# A nanobody against a DUF1801 domain-containing protein

A tryptophan in one of the target's helices is the most distinctive residue of this site, which also holds charged side chains and two loop leucines' worth of exposed backbone nearby. The target is a DUF1801 domain-containing protein from a Paracoccaceae bacterium, and the binder is a nanobody.

Target: MLLDPHRLEEQLREATAIDTGVRDAYLTFAHARFPGETTVRPAGHGYIERELRFEAKGDWLYSAVLNQKWVLWYFRKPALNAGLIDPGETKERFPVSEETSRGEIKLRVRGSAEALAVLKWVGAE

Starting nanobody: QVQLVESGGGLVQAGGSLRLSCAASGSIANAPRTGWYRQAPGKQRELVAAINQDGKIRYADSVKGRFTLSRDNAKNTVYLQMNSLKPEDTAVYYCNVVLGLQYWGQGTQVTVSS

Predicted complex (target, then binder):
Amino acid sequence: MLLDPHRLEEQLREATAIDTGVRDAYLTFAHARFPGETTVRPAGHGYIERELRFEAKGDWLYSAVLNQKWVLWYFRKPALNAGLIDPGETKERFPVSEETSRGEIKLRVRGSAEALAVLKWVGAE
Amino acid sequence: QVQLVESGGGLVQAGGSLRLSCAASGSIANAPRTGWYRQAPGKQRELVAAINQDGKIRYADSVKGRFTLSRDNAKNTVYLQMNSLKPEDTAVYYCNVVLGLQYWGQGTQVTVSS
Repeated sequence: MLLDPHRLEEQLREATAIDTGVRDAYLTFAHARFPGETTVRPAGHGYIERELRFEAKGDWLYSAVLNQKWVLWYFRKPALNAGLIDPGETKERFPVSEETSRGEIKLRVRGSAEALAVLKWVGAE
Repeated sequence: QVQLVESGGGLVQAGGSLRLSCAASGSIANAPRTGWYRQAPGKQRELVAAINQDGKIRYADSVKGRFTLSRDNAKNTVYLQMNSLKPEDTAVYYCNVVLGLQYWGQGTQVTVSS
């Protein structure tokens, strides 16, 4: 469930020079529907100005960070540690993904089709 | 929330067969992981078999060729057919579903006597 839809509108209004496919990917993530109580919250300030935080039961599971040329998707440590995401299968499914220095998995997403593939992988629509 | 109910465990002689069932309270067709883990006394819980949302099935090396995982999406049920059972297969078997969150059944005891 998307929380604070006005903040999402503000993020998109404030962001300039965003590729059309990237904007579509961000909106696809923002309206993701999870089985259960995972929420999507527009957030960000300082270094990370605009992101979507995917949260459940007090854990910040995933992040989608808005950039001009891609949405940077993170499979965050809480999701990995809870066993929600298998790192080996995820790297096999998304071979261009990268491991961060903190042991998370990040992926550049440039359009709605890629965003939907990520959502399917995490059990969302 | 997804609730999981296992059945089909029990006592069986070596070489025998059992079929485990796990009924889910809702759809599991798009679950990133559905399958079975087991835990023997004094050991860590280990993967037995799992199917992902693309339909790819993984098996532990120790059970390949003997165990078969299948899923009936219309019944929201996953099955583990266990053939050629060995005493080392003795464990509590847990149904596992990842769908937004991770869910576990209460476990069903499988005991294989020699």

All structures and outcomes here come from computation, and none has been checked by experiment. Numbering runs sequentially along each chain and follows no antibody scheme. Substitutions are always in the binder, within its three binding loops, CDR1 to CDR3. Each step is compared with the reference, the best design so far.

## The acidic patch

Step 1. What follows from changing arginine 58 to tyrosine in CDR2?

Prediction: The substitution is computed to be unfavorable. Arg58 forms salt bridges with target Asp86 and Glu89 and lies against the latter. Neutral tyrosine cannot replace that charge pairing, which may be why no reliable binding mode emerges.

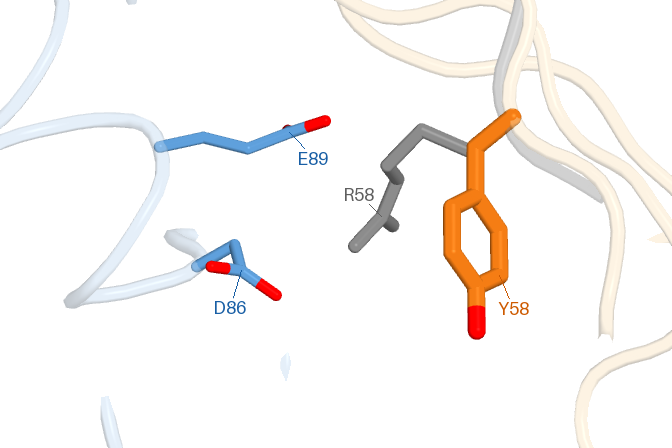
Arginine 58 to tyrosine, overlaid on the reference pose near target Asp86 and Glu89, with the old side chain gray, the new one orange and target residues blue. In every panel, a dashed line is a polar contact in that particular model; the discussion ignores those that don't recur across predictions.

Step 2. What about arginine 58 to histidine?

Prediction: This is predicted to weaken binding, and the binder's placement is uncertain. Histidine is shorter and mostly uncharged, so it probably cannot engage both target carboxylates.

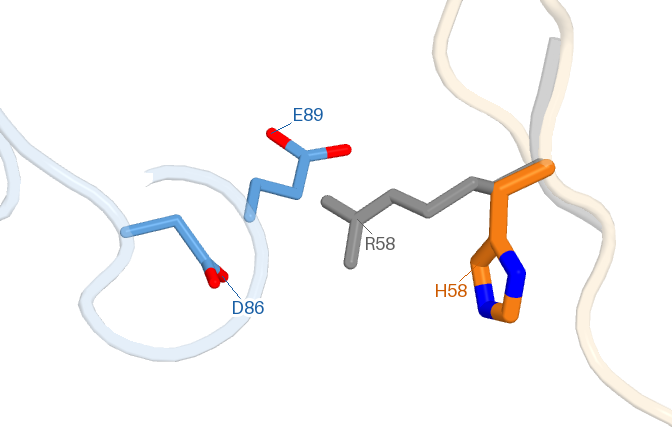
Arginine 58 to histidine, overlaid on the reference pose near target Asp86 and Glu89.

Step 3. How does proline 32 to threonine in CDR1 fare with arginine 58 to serine?

Prediction: The pair is predicted to be damaging. Pro32 rests on target Val122 and Gly123, and the variant has no dependable pose. Losing the arginine could suffice, though threonine may also loosen CDR1. The starting design remains the reference.

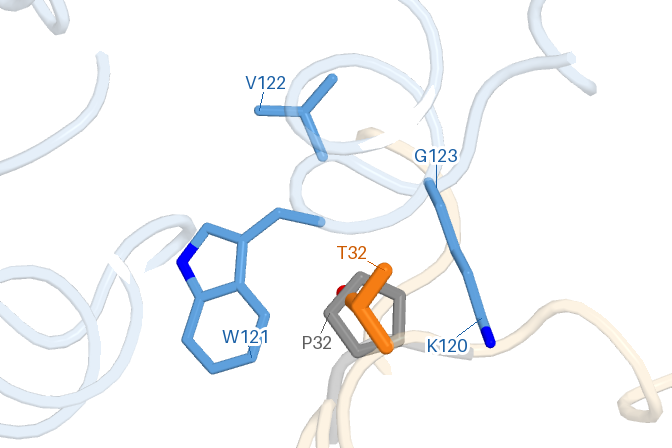
Proline 32 to threonine, overlaid on the reference pose near target Trp121, Val122 and Gly123.

## CDR3 and the target's loops

Step 4. What happens with glutamine 53 to serine in CDR2 and leucine 101 to tryptophan in CDR3?

Prediction: Together they are predicted to strengthen binding greatly, and both enter the reference. Leu101 reaches only target Lys57, whereas the broad indole also covers target Leu61, Ala82 and Leu84, a plausible hydrophobic gain.

Ser53 keeps glutamine's packing and backbone hydrogen bond with target Lys120 but gives up those with target Trp121. Binder Asn52 now touches that tryptophan and hydrogen-bonds to target Glu89. Neither substitution can be credited alone.

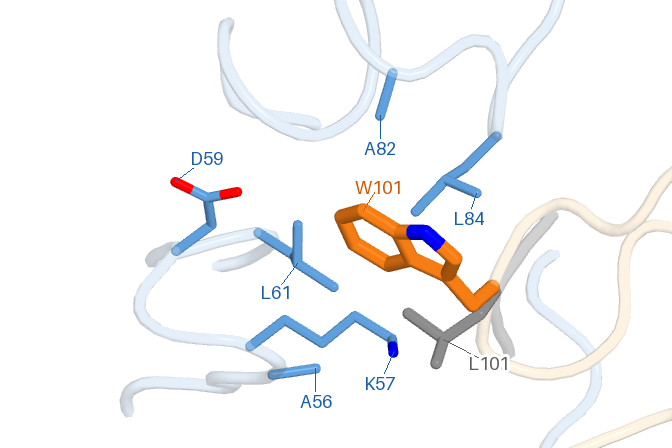
Leucine 101 to tryptophan among target Lys57, Leu61, Ala82 and Leu84.

Step 5. How does CDR3 respond to leucine 99 to aspartate with glycine 100 to valine?

Prediction: The result is computed to be strongly unfavorable. Leu99 lies against target Pro35, while Gly100 grazes target Pro35, Thr38, Leu61 and Leu84. The variant cannot be placed reliably, perhaps because aspartate offers little nonpolar surface or valine crowds the loop.

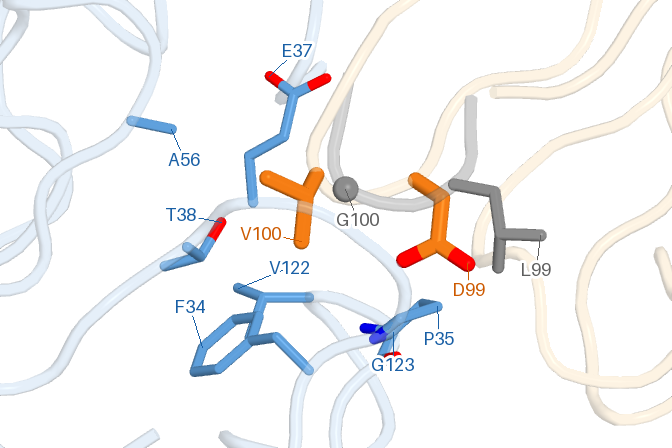
Leucine 99 to aspartate and glycine 100 to valine, overlaid on the reference pose near target Pro35 and Thr38.

Step 6. What is the effect of aspartate 54 to glycine in CDR2 with leucine 99 to phenylalanine?

Prediction: These are predicted to weaken binding. Asp54 forms salt bridges with target Arg93 and Lys120, while glycine makes no lasting contact. Phe99 keeps target Pro35 and adds Gly123, but binder Ser53 loses target Lys120 and binder Trp101 loses target Ala82. The losses seem to outweigh the addition.

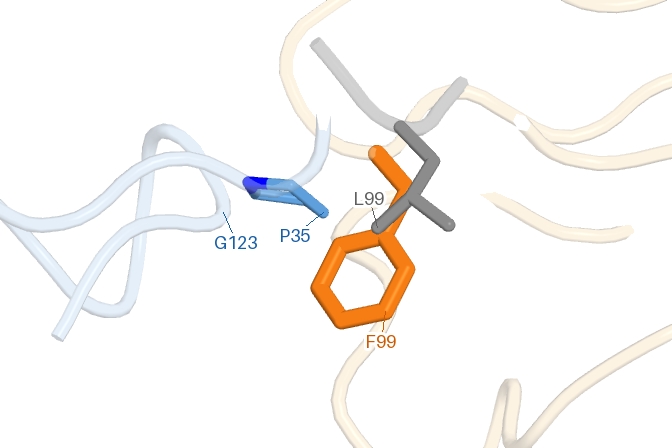
Leucine 99 to phenylalanine beside target Pro35 and Gly123.

## The helical face around target Trp121

Step 7. What does aspartate 54 to phenylalanine do?

Prediction: It is predicted to be advantageous, and Phe54 joins the reference. The salt bridges give way to packing against target Arg93, Ala117, Lys120 and Trp121. Arginine and lysine have long hydrocarbon stems, so a patch that looks basic can suit an aromatic ring. Burying this surface is probably worth more than exposed charge pairs.

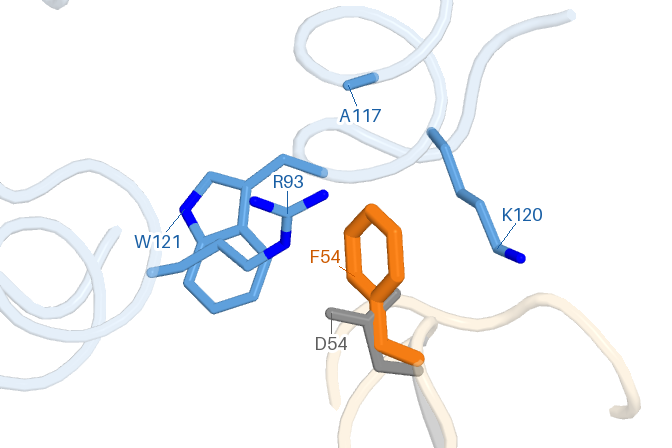
Aspartate 54 to phenylalanine among target Arg93, Ala117, Lys120 and Trp121.

Step 8. How do proline 32 to leucine and leucine 99 to phenylalanine fare?

Prediction: They are predicted to be severely damaging. Pro32 by now touches target Trp121 as well as Val122 and Gly123, and Leu99 sits on target Pro35. No trustworthy pose remains. Phe99 is compatible with a pose in step 6, which casts some suspicion on losing the rigid proline.

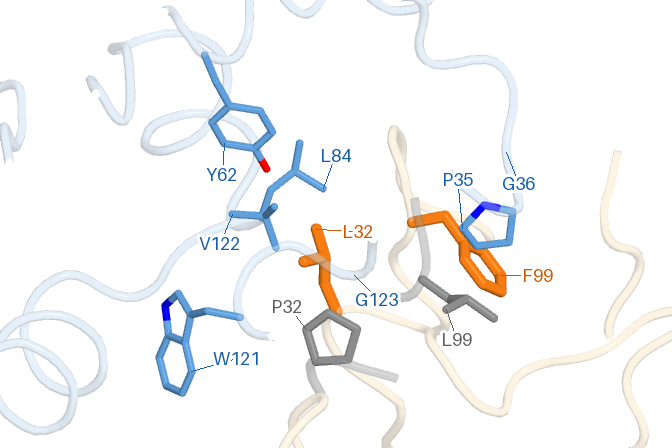
Proline 32 to leucine and leucine 99 to phenylalanine near target Pro35, Trp121, Val122 and Gly123.

Step 9. What comes of phenylalanine 54 to methionine with arginine 58 to valine?

Prediction: Binding is predicted to weaken sharply, and the arrangement of the complex is unclear. Flexible methionine replaces the ring beside target Trp121, and valine removes the salt bridge to target Glu89. The latter fits the earlier results at position 58, but either could contribute.

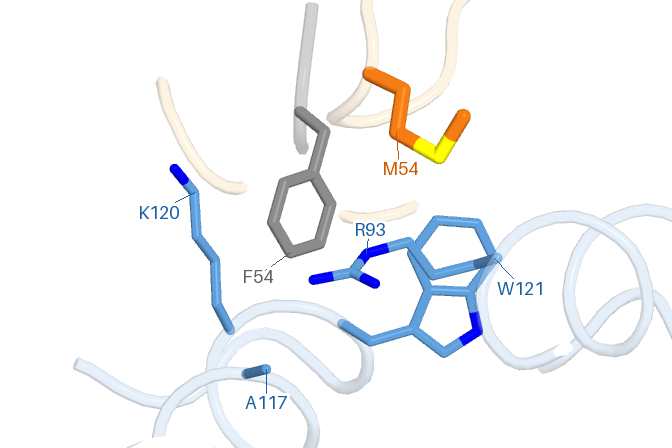
Phenylalanine 54 to methionine near target Arg93, Ala117, Lys120 and Trp121.

Step 10. What if proline 32 to phenylalanine accompanies tryptophan 101 to tyrosine?

Prediction: This is computed to be highly unfavorable, with no settled pose. Phenylalanine may be too bulky for proline's place against target Val122. Tyrosine, smaller and more polar than tryptophan, may cover target Lys57, Leu61 and Leu84 less well.

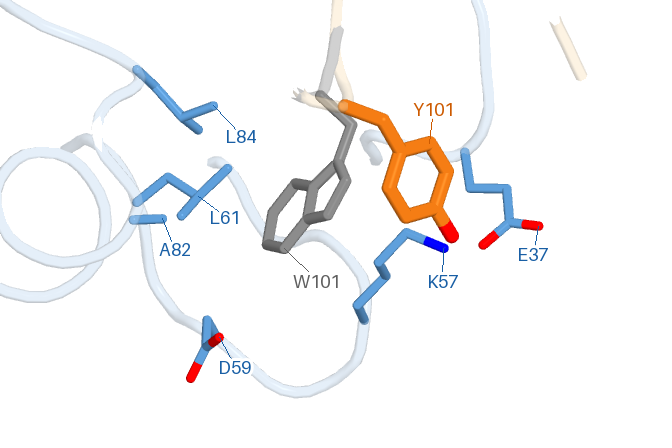
Tryptophan 101 to tyrosine, overlaid on the reference pose near target Lys57, Leu61 and Leu84.

Step 11. How does the binder take arginine 33 to glutamate in CDR1 with phenylalanine 54 to tyrosine?

Prediction: The combination is predicted to be very damaging. Arg33 donates a hydrogen bond to the backbone of target Gly83, which glutamate cannot do. Tyrosine adds a hydroxyl to the ring beside target Trp121. With the pose in doubt, their effects cannot be separated.

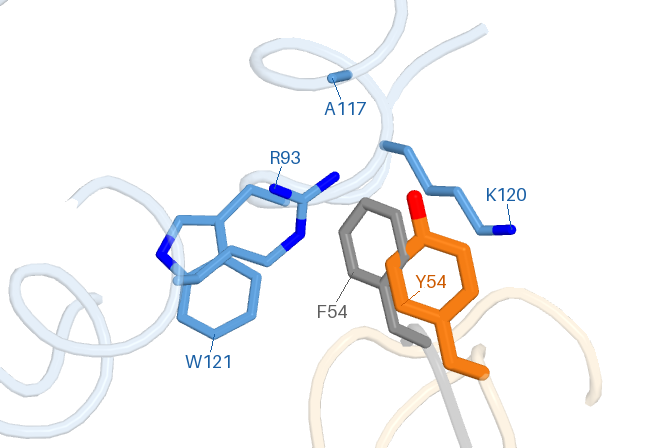
Phenylalanine 54 to tyrosine, overlaid on the reference pose near target Arg93, Lys120 and Trp121.

Step 12. What results from serine 53 to threonine with phenylalanine 54 to leucine?

Prediction: The pair is computed to be unfavorable. Thr53 loses serine's hydrogen bond and only brushes target Lys120 and Trp121. Leu54 keeps target Arg93 and Trp121 but misses Ala117 and Lys120, and binder Pro32 slips off that tryptophan. These branched side chains apparently fit the helix less closely.

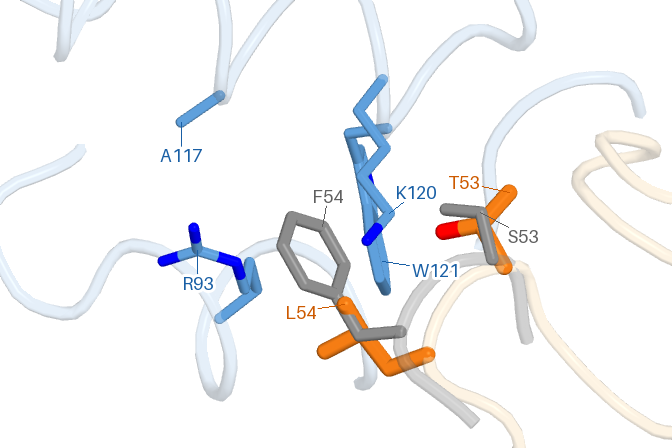
Serine 53 to threonine and phenylalanine 54 to leucine beside target Arg93, Ala117, Lys120 and Trp121.

## The CDR2 and CDR3 turns

Step 13. What do leucine 99 to lysine and glycine 100 to tyrosine bring?

Prediction: They are predicted to weaken binding greatly. Leu99 contacts target Pro35, and Gly100 skims target Pro35, Thr38 and Leu84, but the variant finds no convincing placement. As in step 5, position 100 may lack room for a side chain or need glycine's backbone freedom.

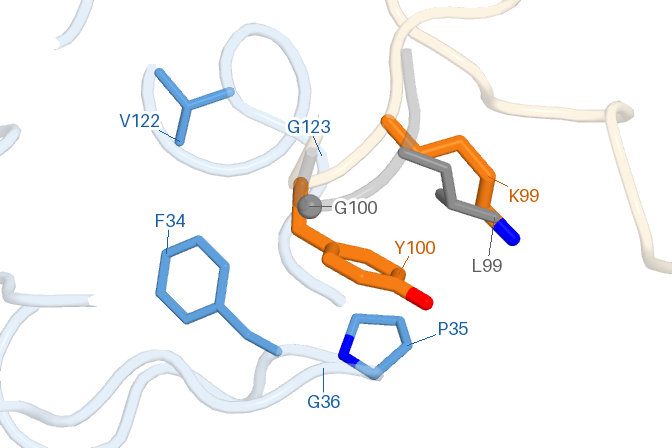
Leucine 99 to lysine and glycine 100 to tyrosine near target Phe34, Pro35 and Gly123.

Step 14. What happens with asparagine 52 to alanine and serine 53 to alanine in CDR2?

Prediction: The change is predicted to be heavily damaging, and the pose is unresolved. Asn52 hydrogen-bonds to target Glu89 and touches target Trp121, while Ser53 bonds to the target Lys120 backbone. Methyl side chains cannot make these bonds, a likely cause.

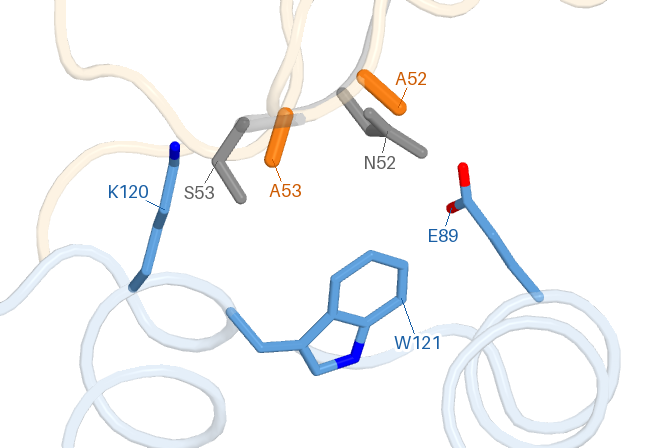
Asparagine 52 to alanine and serine 53 to alanine, overlaid on the reference pose near target Glu89, Lys120 and Trp121.

Step 15. What about serine 53 to histidine alone?

Prediction: It is computed to be strongly unfavorable. His53 retains serine's contacts with target Lys120 and adds target Trp121, and binder Trp101 gains target Asp59. However, binder Asn52 loses target Glu89 and Trp121, and binder Pro32 also leaves the tryptophan. The larger side chain seems to gain contact at its neighbors' expense.

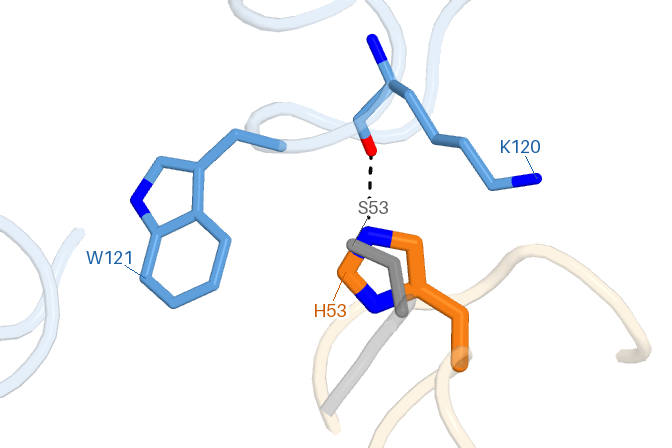
Serine 53 to histidine beside target Lys120 and Trp121.

Step 16. How does phenylalanine 54 to glycine fare with glutamine 102 to glutamate in CDR3?

Prediction: A large weakening of binding is predicted, with no credible pose. Glycine removes the ring that packs on the target's helices. Glutamate lacks the amide donor with which Gln102 presumably bonds to the target Ala82 backbone. Either loss could matter.

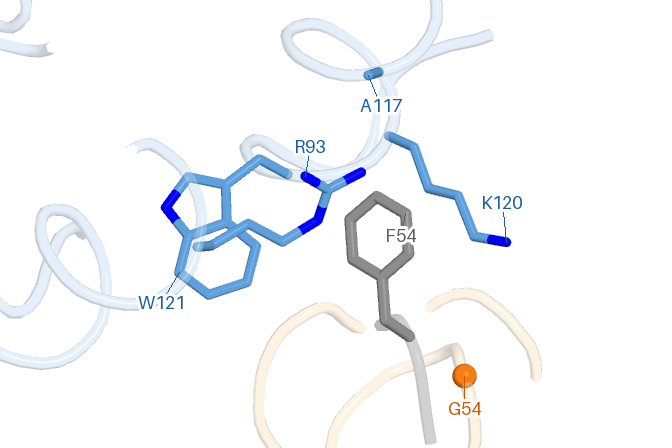
Phenylalanine 54 to glycine, overlaid on the reference pose near target Arg93, Ala117, Lys120 and Trp121.

Step 17. What follows from alanine 31 to valine in CDR1 with leucine 99 to lysine?

Prediction: The pair is predicted to be advantageous, and both are kept. Neither residue at 31 touches the target steadily, and Lys99 rests on target Pro35 as leucine does. Binder Gln102 gains target Gly83, while binder Pro32 loses target Trp121. These contacts do not explain the gain, but the result points to Tyr100 as the likelier problem in step 13.

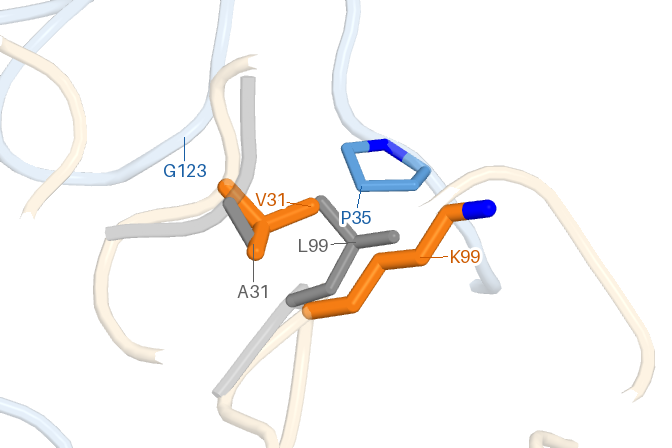
Alanine 31 to valine and leucine 99 to lysine near target Pro35 and Gly123.

## The interface as a whole

The best design overall is that of step 17, carrying Val31, Ser53, Phe54, Lys99 and Trp101. It is predicted to bind far better than the starting nanobody, with a confidently modelled interface.

Final nanobody: QVQLVESGGGLVQAGGSLRLSCAASGSIANVPRTGWYRQAPGKQRELVAAINSFGKIRYADSVKGRFTLSRDNAKNTVYLQMNSLKPEDTAVYYCNVVKGWQYWGQGTQVTVSS

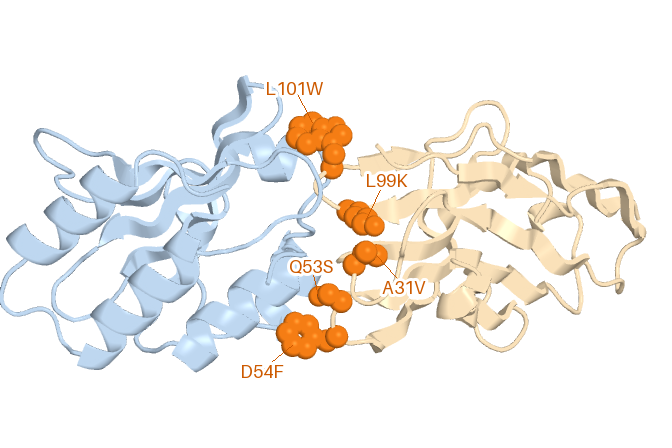
The final complex, with the target pale blue, the binder pale orange and side chains that differ from the start as orange spheres.

The predictions favor a binder with two aromatic anchors: Phe54 against target Arg93, Ala117, Lys120 and Trp121, and Trp101 over target Lys57, Leu61, Ala82 and Leu84. Only the first is isolated by a single substitution.

They also favor binder Arg58 facing target Asp86 and Glu89, and compact hydrogen-bonding side chains at 52 and 53. Binder Arg33 and Gln102 bond to the target's backbone, and Pro32 supplies packing. Binder Lys56, paired with target Glu92, and Val98, on target Leu84, contribute contacts but are never varied. At 99, the hydrocarbon of leucine or lysine suits target Pro35.

The clearest things to avoid are losing the positive charge at 58 and placing a bulky histidine at 53. On the weaker evidence of paired substitutions, the predictions also disfavor replacing Pro32 or Gly100, shrinking either aromatic anchor, and putting acidic side chains at 33, 99 or 102.